Fitting a nanobody to a mixed polar and greasy site on a mycobacterial DUF4242 protein

The site on this DUF4242 domain-containing protein from Mycobacterium mixes leucines, prolines and aromatic rings with charges of both signs. A binder has to cover the greasy parts without stranding polar groups away from water. Nothing was tested at the bench, so all structures and binding effects here are a model's predictions.

Target sequence: MPNGERARSRYLAEWYTPRLSVQRIGDIAERLRRTLAAMPGEPNAPQLLYAVEVPRDAYAFGVFAADSPEVVLHACQQAGLPADRVTAAVEAL

Starting nanobody: QVQLQESGGGLVQAGGSLRLSCAVSGIILSIASTYWYRQAPGKQRELVAIITQYGDIYYADSAKGRFTISRDNTKNTVYLQMDNLKPEDTAVYYCNAARRLLSYWGQGTQVTVSS

Folding the sequences together gives this model.
Amino acid sequence: MPNGERARSRYLAEWYTPRLSVQRIGDIAERLRRTLAAMPGEPNAPQLLYAVEVPRDAYAFGVFAADSPEVVLHACQQAGLPADRVTAAVEAL
Amino acid sequence: QVQLQESGGGLVQAGGSLRLSCAVSGIILSIASTYWYRQAPGKQRELVAIITQYGDIYYADSAKGRFTISRDNTKNTVYLQMDNLKPEDTAVYYCNAARRLLSYWGQGTQVTVSS
Repeated sequence: MPNGERARSRYLAEWYTPRLSVQRIGDIAERLRRTLAAMPGEPNAPQLLYAVEVPRDAYAFGVFAADSPEVVLHACQQAGLPADRVTAAVEAL
Repeated sequence: QVQLQESGGGLVQAGGSLRLSCAVSGIILSIASTYWYRQAPGKQRELVAIITQYGDIYYADSAKGRFTISRDNTKNTVYLQMDNLKPEDTAVYYCNAARRLLSYWGQGTQVTVSS
């Protein structure tokens, strides 16, 4: 049920890493989603909306719906994919 | 090699204060994000505070207003000032430094708050 209520703030998480140059963005997204699904009883768990890899730049980002940037930083850390930066974002799709 | 060494833990009465230190060698903290976590017996490890490489600071709800994270780049050390300690703050406190998908943990320092 797509309710765009108060928990719909957006955050951009960024990864600047040569190690990602050999990984597919789908692997990153699956690891994040698996970790988020395994976080027990967290009603405000961040939700990964989509992720993009730019392999030539050894760069990836993910857009999260979350209550705060630290929730995103923590979730990425728990997934073994610590984000280099998390910034508030506004989508224009 | 990267090493993180926590210190400053100990036994303290409720209402007291402690300052934890995380001294780091092998990476430069001004280009890494540093996390404080804690784990009480029988509980999951939980986030306490974050200082990013850009100097942005975040706290878990349990720490807000009582704990202060800071970084001294000349000493390559991150601190956690803990004030108005409560028995529920009793835990092993861990620092973690992370950059470019590499993550390093310290051994932890015990904090015990007596009622």

Numbering runs sequentially along each chain and follows no antibody scheme. At the start, the binder's Y35, Y37, L47, I50 and Y58 lay along the target helix carrying E70, L73, H74 and Q77, while CDR3 reached toward the target's W15 to L20 stretch. Each round's mutations were made on the best design so far, called the reference.

Round 1, Y35→M + R100→D + L101→E, was computed to be unfavorable. The binder's Y35 had rested on target Q77, R100 on Y16, and L101 among W15, T17, L20 and L81. The variant could not be placed reliably. Putting a carboxylate in that largely greasy patch was a plausible cost, though the mutations were not separated.

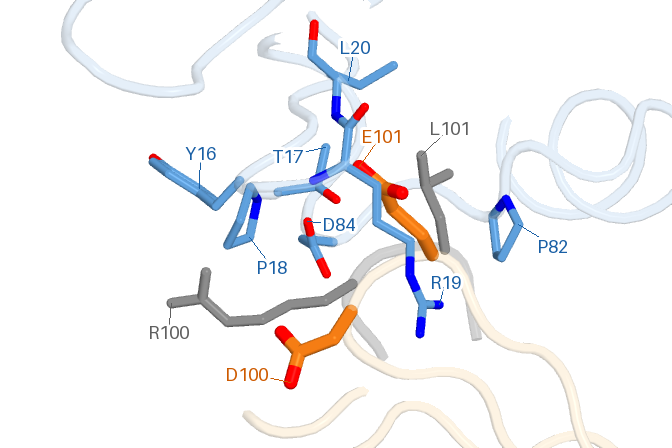
L101→E and R100→D overlaid on the earlier pose near target Y16, T17 and L20, with old side chains gray, new ones orange and target residues blue. Each close-up shows one of several predicted models, with close polar atoms joined by dashes; the text goes by what most predictions agree on, which may be fewer bonds.

In round 2, Y58→L was computed to be unfavorable. This CDR2 tyrosine had covered the target's P69, E70 and L73, and with leucine the binding mode became uncertain. Hydrophobicity alone was apparently insufficient, perhaps because leucine lacks the reach, flat face and hydroxyl of tyrosine.

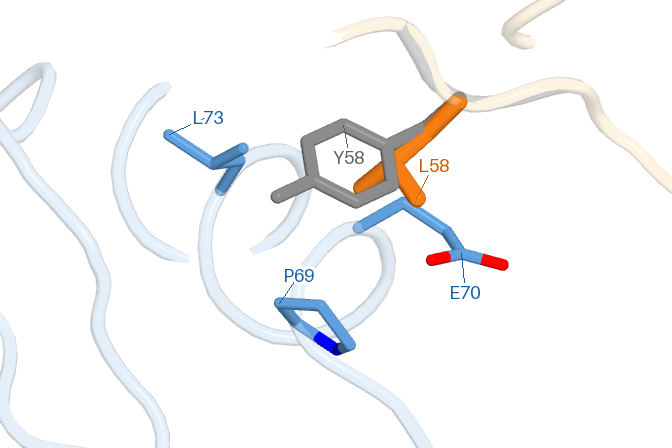
Y58→L overlaid on the earlier pose beside target P69, E70 and L73.

Round 3 tried R100→D alone, which was computed to be favorable and became the reference. The CDR3 arginine had lain against target Y16, with a backbone hydrogen bond to D84. Aspartate instead hydrogen bonded to T17, touched both T17 and R19, and made a backbone hydrogen bond to R19. A short acid probably suited the neighborhood of a target arginine better than another positive charge. This also pointed to the other mutations as the trouble in round 1.

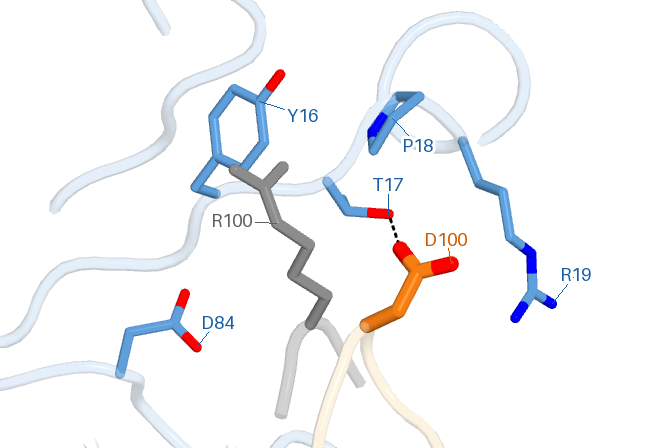
R100→D with target Y16, T17, R19 and D84.

Round 4 combined Y35→N + Y58→S + Y59→N and was computed to be strongly unfavorable. The binder's Y35 had leaned on target Q77 and Y58 on P69, E70 and L73, while Y59 only grazed E70. No dependable arrangement emerged, likely because small polar groups left too little surface against the helix.

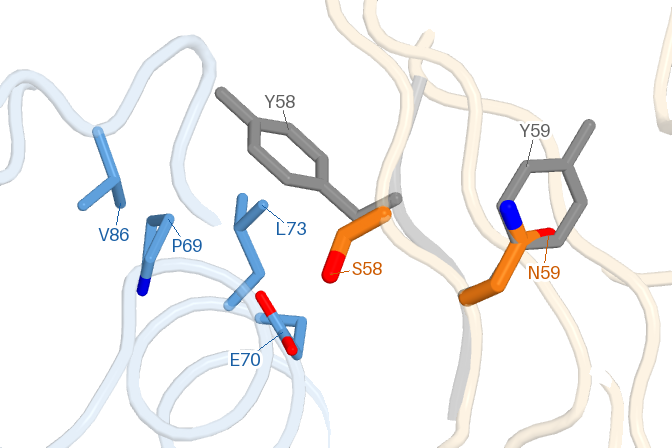
Y58→S and Y59→N overlaid on the earlier pose near target P69, E70 and L73.

Y54→N, in round 5, was computed to be highly unfavorable. The CDR2 ring had lain against the target's strand residues D84 and R85, and without it the model settled on no clear complex. An aromatic face can shelter the long side chain of arginine, which a small amide probably could not do.

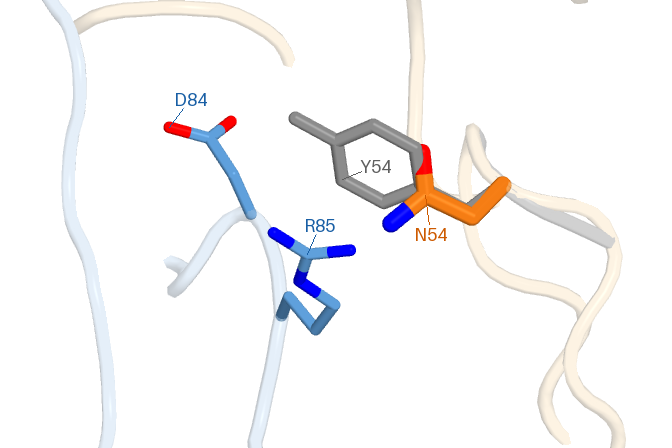
Y54→N overlaid on the earlier pose beside target D84 and R85.

For round 6, Q53→R + D100→R + S103→G was computed to be very unfavorable. The binder's Q53 and S103 had only brushed target D84 and Q77, respectively, whereas D100 was bonded to T17 and R19. The variant's placement was unreliable. Undoing round 3 likely contributed, but the other mutations could have shared the blame.

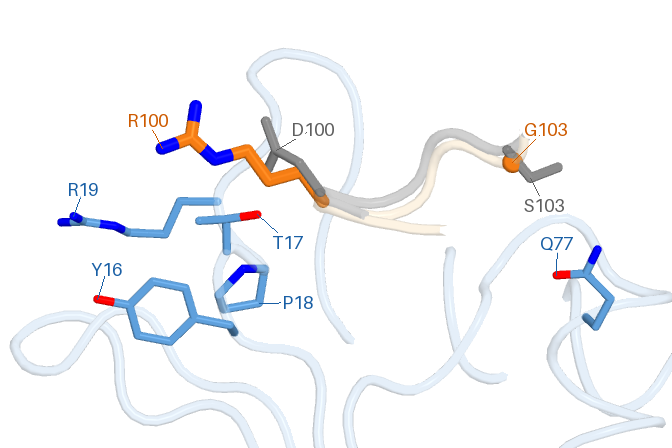
D100→R and S103→G with target T17, R19 and Q77.

Round 7 brought S33→Y + Y35→F + Y58→F, computed to be strongly unfavorable, with no trustworthy docking. In CDR1, S33 had sat at the edge of target A83 and D84, where a tyrosine may have been too bulky. The other mutations kept the rings facing target Q77 and L73 but removed their hydroxyls. Either crowding or lost polarity could have been responsible.

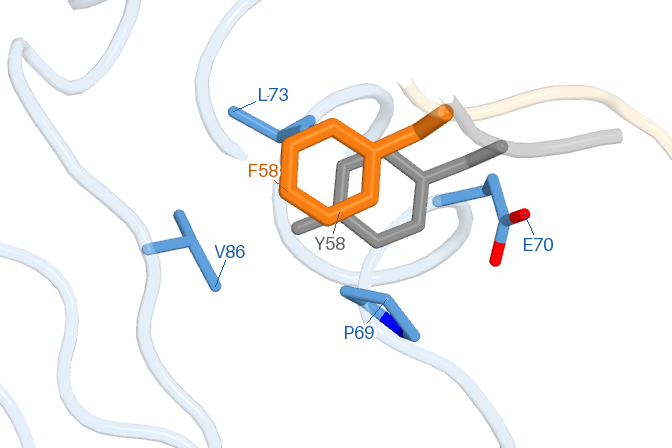
Y58→F with target P69, E70, L73 and V86.

In round 8, Q53→R + D100→G was computed to be very unfavorable. Arginine at binder position 53 might have paired with nearby target D84, but no clear complex formed to show it. Glycine removed the side chain that bonded to target T17 and may also have loosened CDR3.

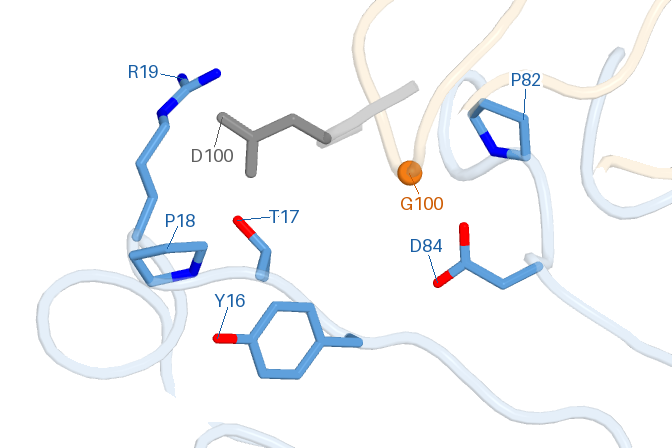
D100→G overlaid on the earlier pose near target T17 and R19.

Round 9, L101→P, was computed to be highly unfavorable. The CDR3 leucine had nestled against target W15, T17 and L81, and the proline variant lacked a convincing fit. Proline is shorter and restricts the backbone, so it may have both vacated the patch and distorted the loop next to D100.

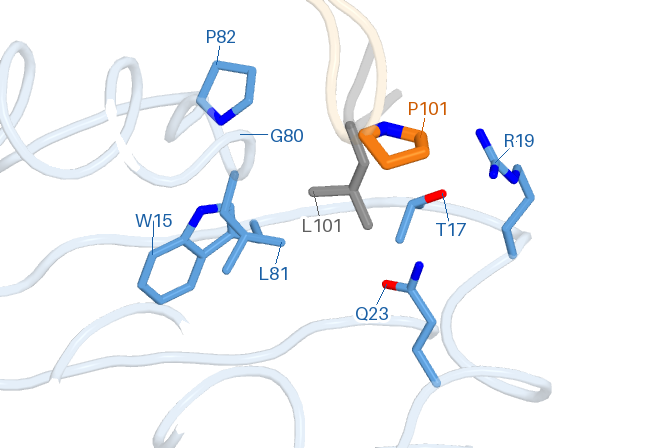
L101→P overlaid on the earlier pose near target W15, T17 and L81.

D100→R + S103→G, in round 10, was computed to be strongly unfavorable. The binder gave up the aspartate at target T17 and R19 and the serine near Q77, and its position again became uncertain. Since this was round 6 without Q53→R, that mutation was not needed for a large loss.

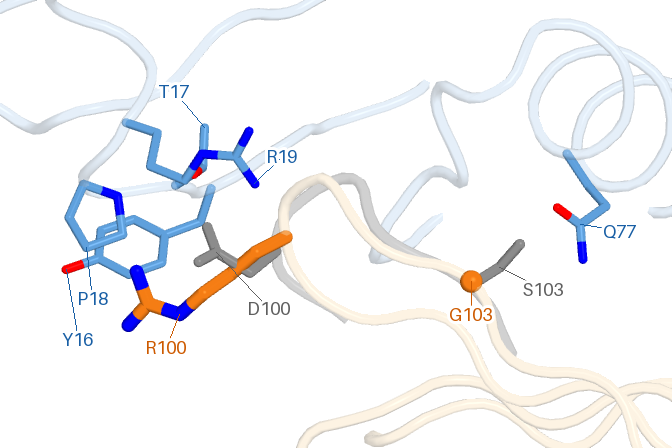
D100→R and S103→G overlaid on the earlier pose near target T17, R19 and Q77.

Round 11 paired I50→W + S103→T and was computed to be very unfavorable. The CDR2 isoleucine had met target L73, while S103 hardly reached Q77. With no reliable structure to inspect, crowding of the helix by the large indole was a reasonable but unproven explanation.

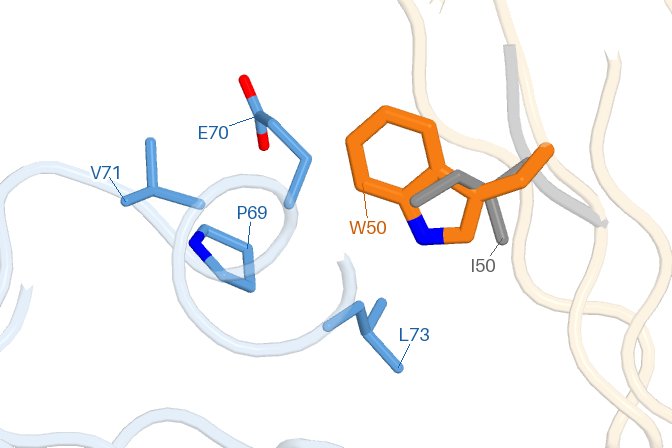
I50→W overlaid on the earlier pose near target E70 and L73.

In round 12, I50→R + Y58→F + S103→G was computed to be highly unfavorable, and the model could not seat the binder with confidence. Its I50 and Y58 had both lain on target L73, so the variant put a charge at a greasy contact and took a hydroxyl from the adjacent ring. It also removed the serine near target Q77, leaving several possible causes.

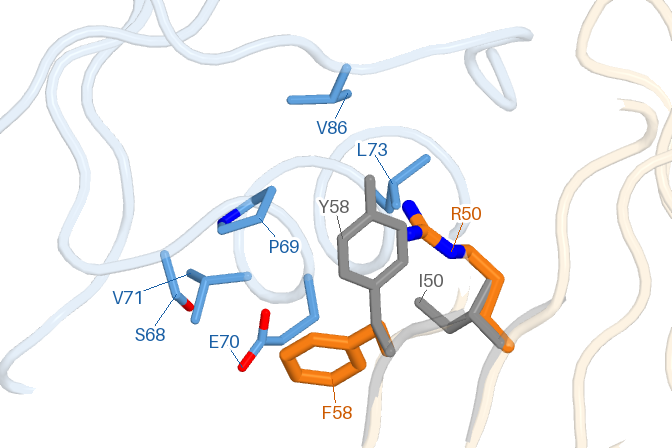
Y58→F and I50→R overlaid on the earlier pose near target P69, E70 and L73.

Round 13, D56→E, was computed to be about neutral, and the reference stayed. Both acids at this CDR2 position only skimmed target R85. Elsewhere, the binder's D100 gained a salt bridge to target R19, without a clear overall benefit.

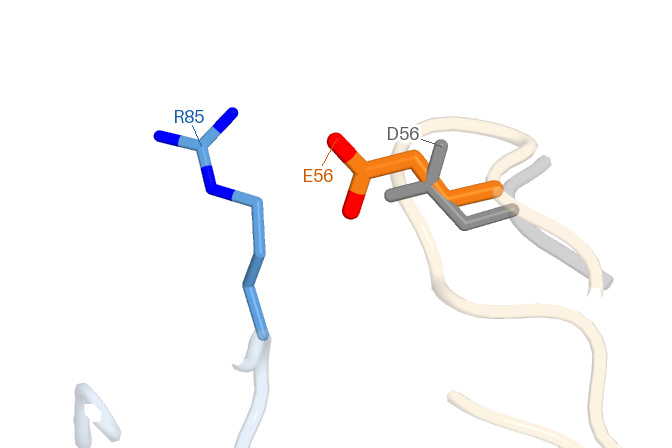
D56→E beside target R85.

Round 14 tried S33→T + S103→Q, which was computed to be favorable, and both were carried forward. Threonine stayed as peripheral to target A83 and D84 as serine had been. In CDR3, however, Q103 lay against target Q77 and hydrogen bonded to both its side chain and its backbone. The framework's Y37 also gained a hydrogen bond to Q77. The longer amide's reach was the likelier source of the gain, although it was not tested alone.

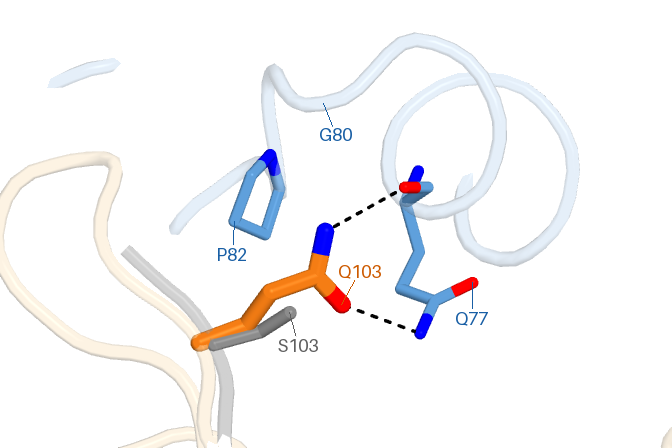
S103→Q with target Q77, G80 and P82.

In round 15, I28→S + Y54→F + R99→H was computed to be favorable and gave the next reference. Binder positions 28 and 99 had no lasting target contact before or after. F54 kept the tyrosine's contact with target R85 and added Y16, while Q103 picked up P82. Taken with round 5, this suggested that the ring at 54 mattered and its hydroxyl was dispensable, though the gain belonged to the whole set.

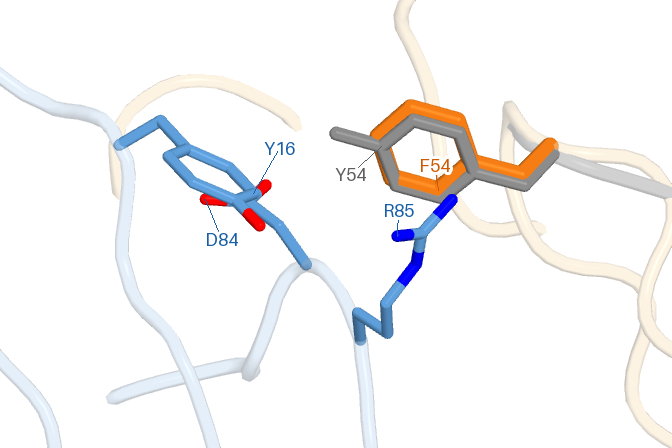
Y54→F with target Y16, D84 and R85.

Round 16, I50→N + D56→E + D100→G, was computed to be strongly unfavorable, with no settled binding mode. In the reference, the binder's I50 lay on target E70 and L73, and D100 held a salt bridge to R19 alongside its hydrogen bonds. Losing those contacts seemed a likelier cause than D56→E near target R85, which had been neutral alone.

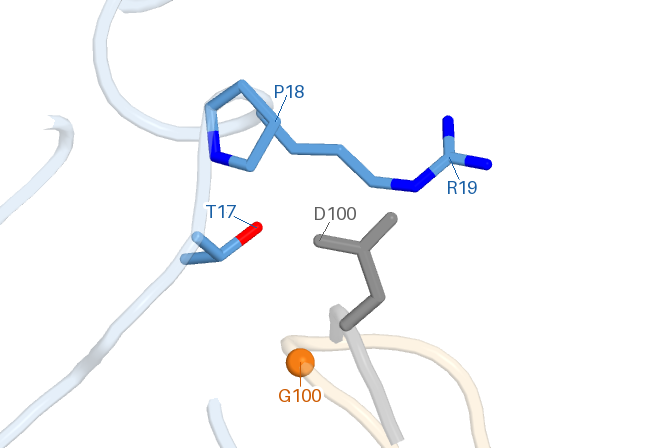
D100→G overlaid on the earlier pose near target T17, P18 and R19.

Y58→K + Y59→L + L101→Y, in round 17, was computed to be very unfavorable. The binder's Y58 by now also hydrogen bonded to the backbone of target V86, Y59 remained marginal at E70, and L101 fitted among T17, R19, L20 and L81. The variant had no credible placement. Lysine probably replaced the ring poorly despite the nearby E70, and tyrosine may have overfilled the leucine's space.

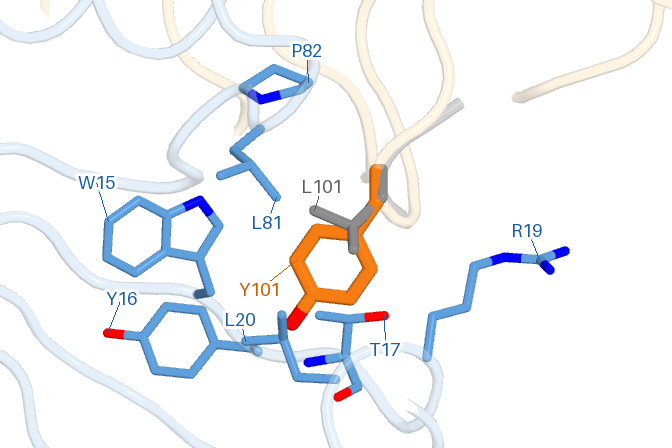
L101→Y overlaid on the earlier pose near target T17, R19, L20 and L81.

Round 18 combined L29→V + T34→V + D56→E, was computed to be favorable, and became the reference. Neither CDR1 position touched the target steadily, before or after. E56 now lay against target R85 and formed a salt bridge, where aspartate had barely reached. Because D56→E was neutral in round 13, any benefit from its extra length presumably depended on the valines or on mutations adopted in between.

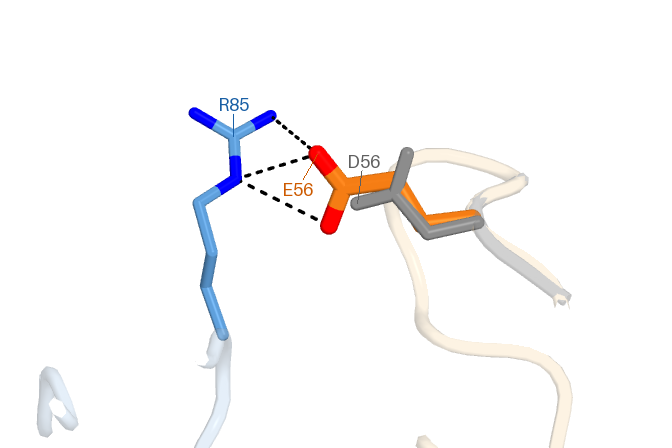
D56→E beside target R85.

In round 19, N96→P + L101→M was computed to be unfavorable. Binder position 96 stayed on the fringe of target Q77. M101 kept T17 and L81 and gained W15, but lost R19 and L20. Farther away, F54 left target Y16, and E70 lost its salt bridge with the binder's K64, along with its closeness to the like-charged D61. The binder seemed to have shifted, through either the proline's constraint or the methionine's different shape.

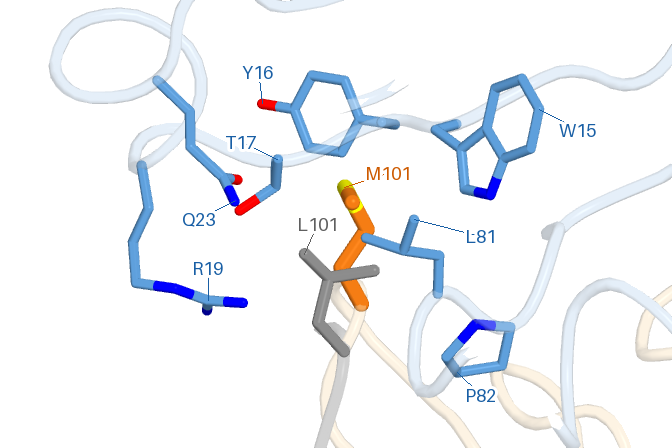
L101→M with target W15, T17, R19 and L81.

The best design was the round 18 reference, carrying I28→S + L29→V + S33→T + T34→V + Y54→F + D56→E + R99→H + R100→D + S103→Q. It was computed to be far more favorable than the start, with moderate confidence in its interface.

Final nanobody: QVQLQESGGGLVQAGGSLRLSCAVSGISVSIATVYWYRQAPGKQRELVAIITQFGEIYYADSAKGRFTISRDNTKNTVYLQMDNLKPEDTAVYYCNAAHDLLQYWGQGTQVTVSS

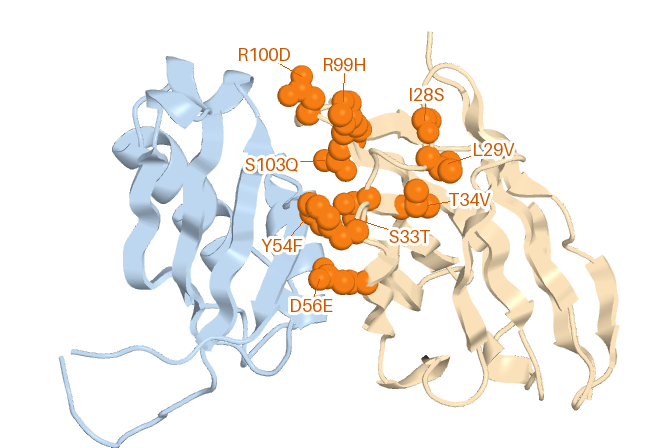
The final complex, with the target pale blue, the binder pale orange and side chains that differ from the start as orange spheres.

Against the target helix, the predictions favored keeping the binder's Y35, Y37, L47, I50 and Y58, with a compact hydrophobe at 50 and tyrosine at 58. They favored aspartate at 100 for target T17 and R19, the only gain isolated to one mutation, and leucine at 101 for the patch around L20 and L81. With less certainty, they favored glutamine at 103 for target Q77, and an aromatic ring at 54 with glutamate at 56 for R85. They weighed against shrinking the contacting rings and against proline at 101. Variants that put charge or extra bulk at 50 or 101, or removed the acid at 100, were also predicted to fare poorly, though always alongside other mutations.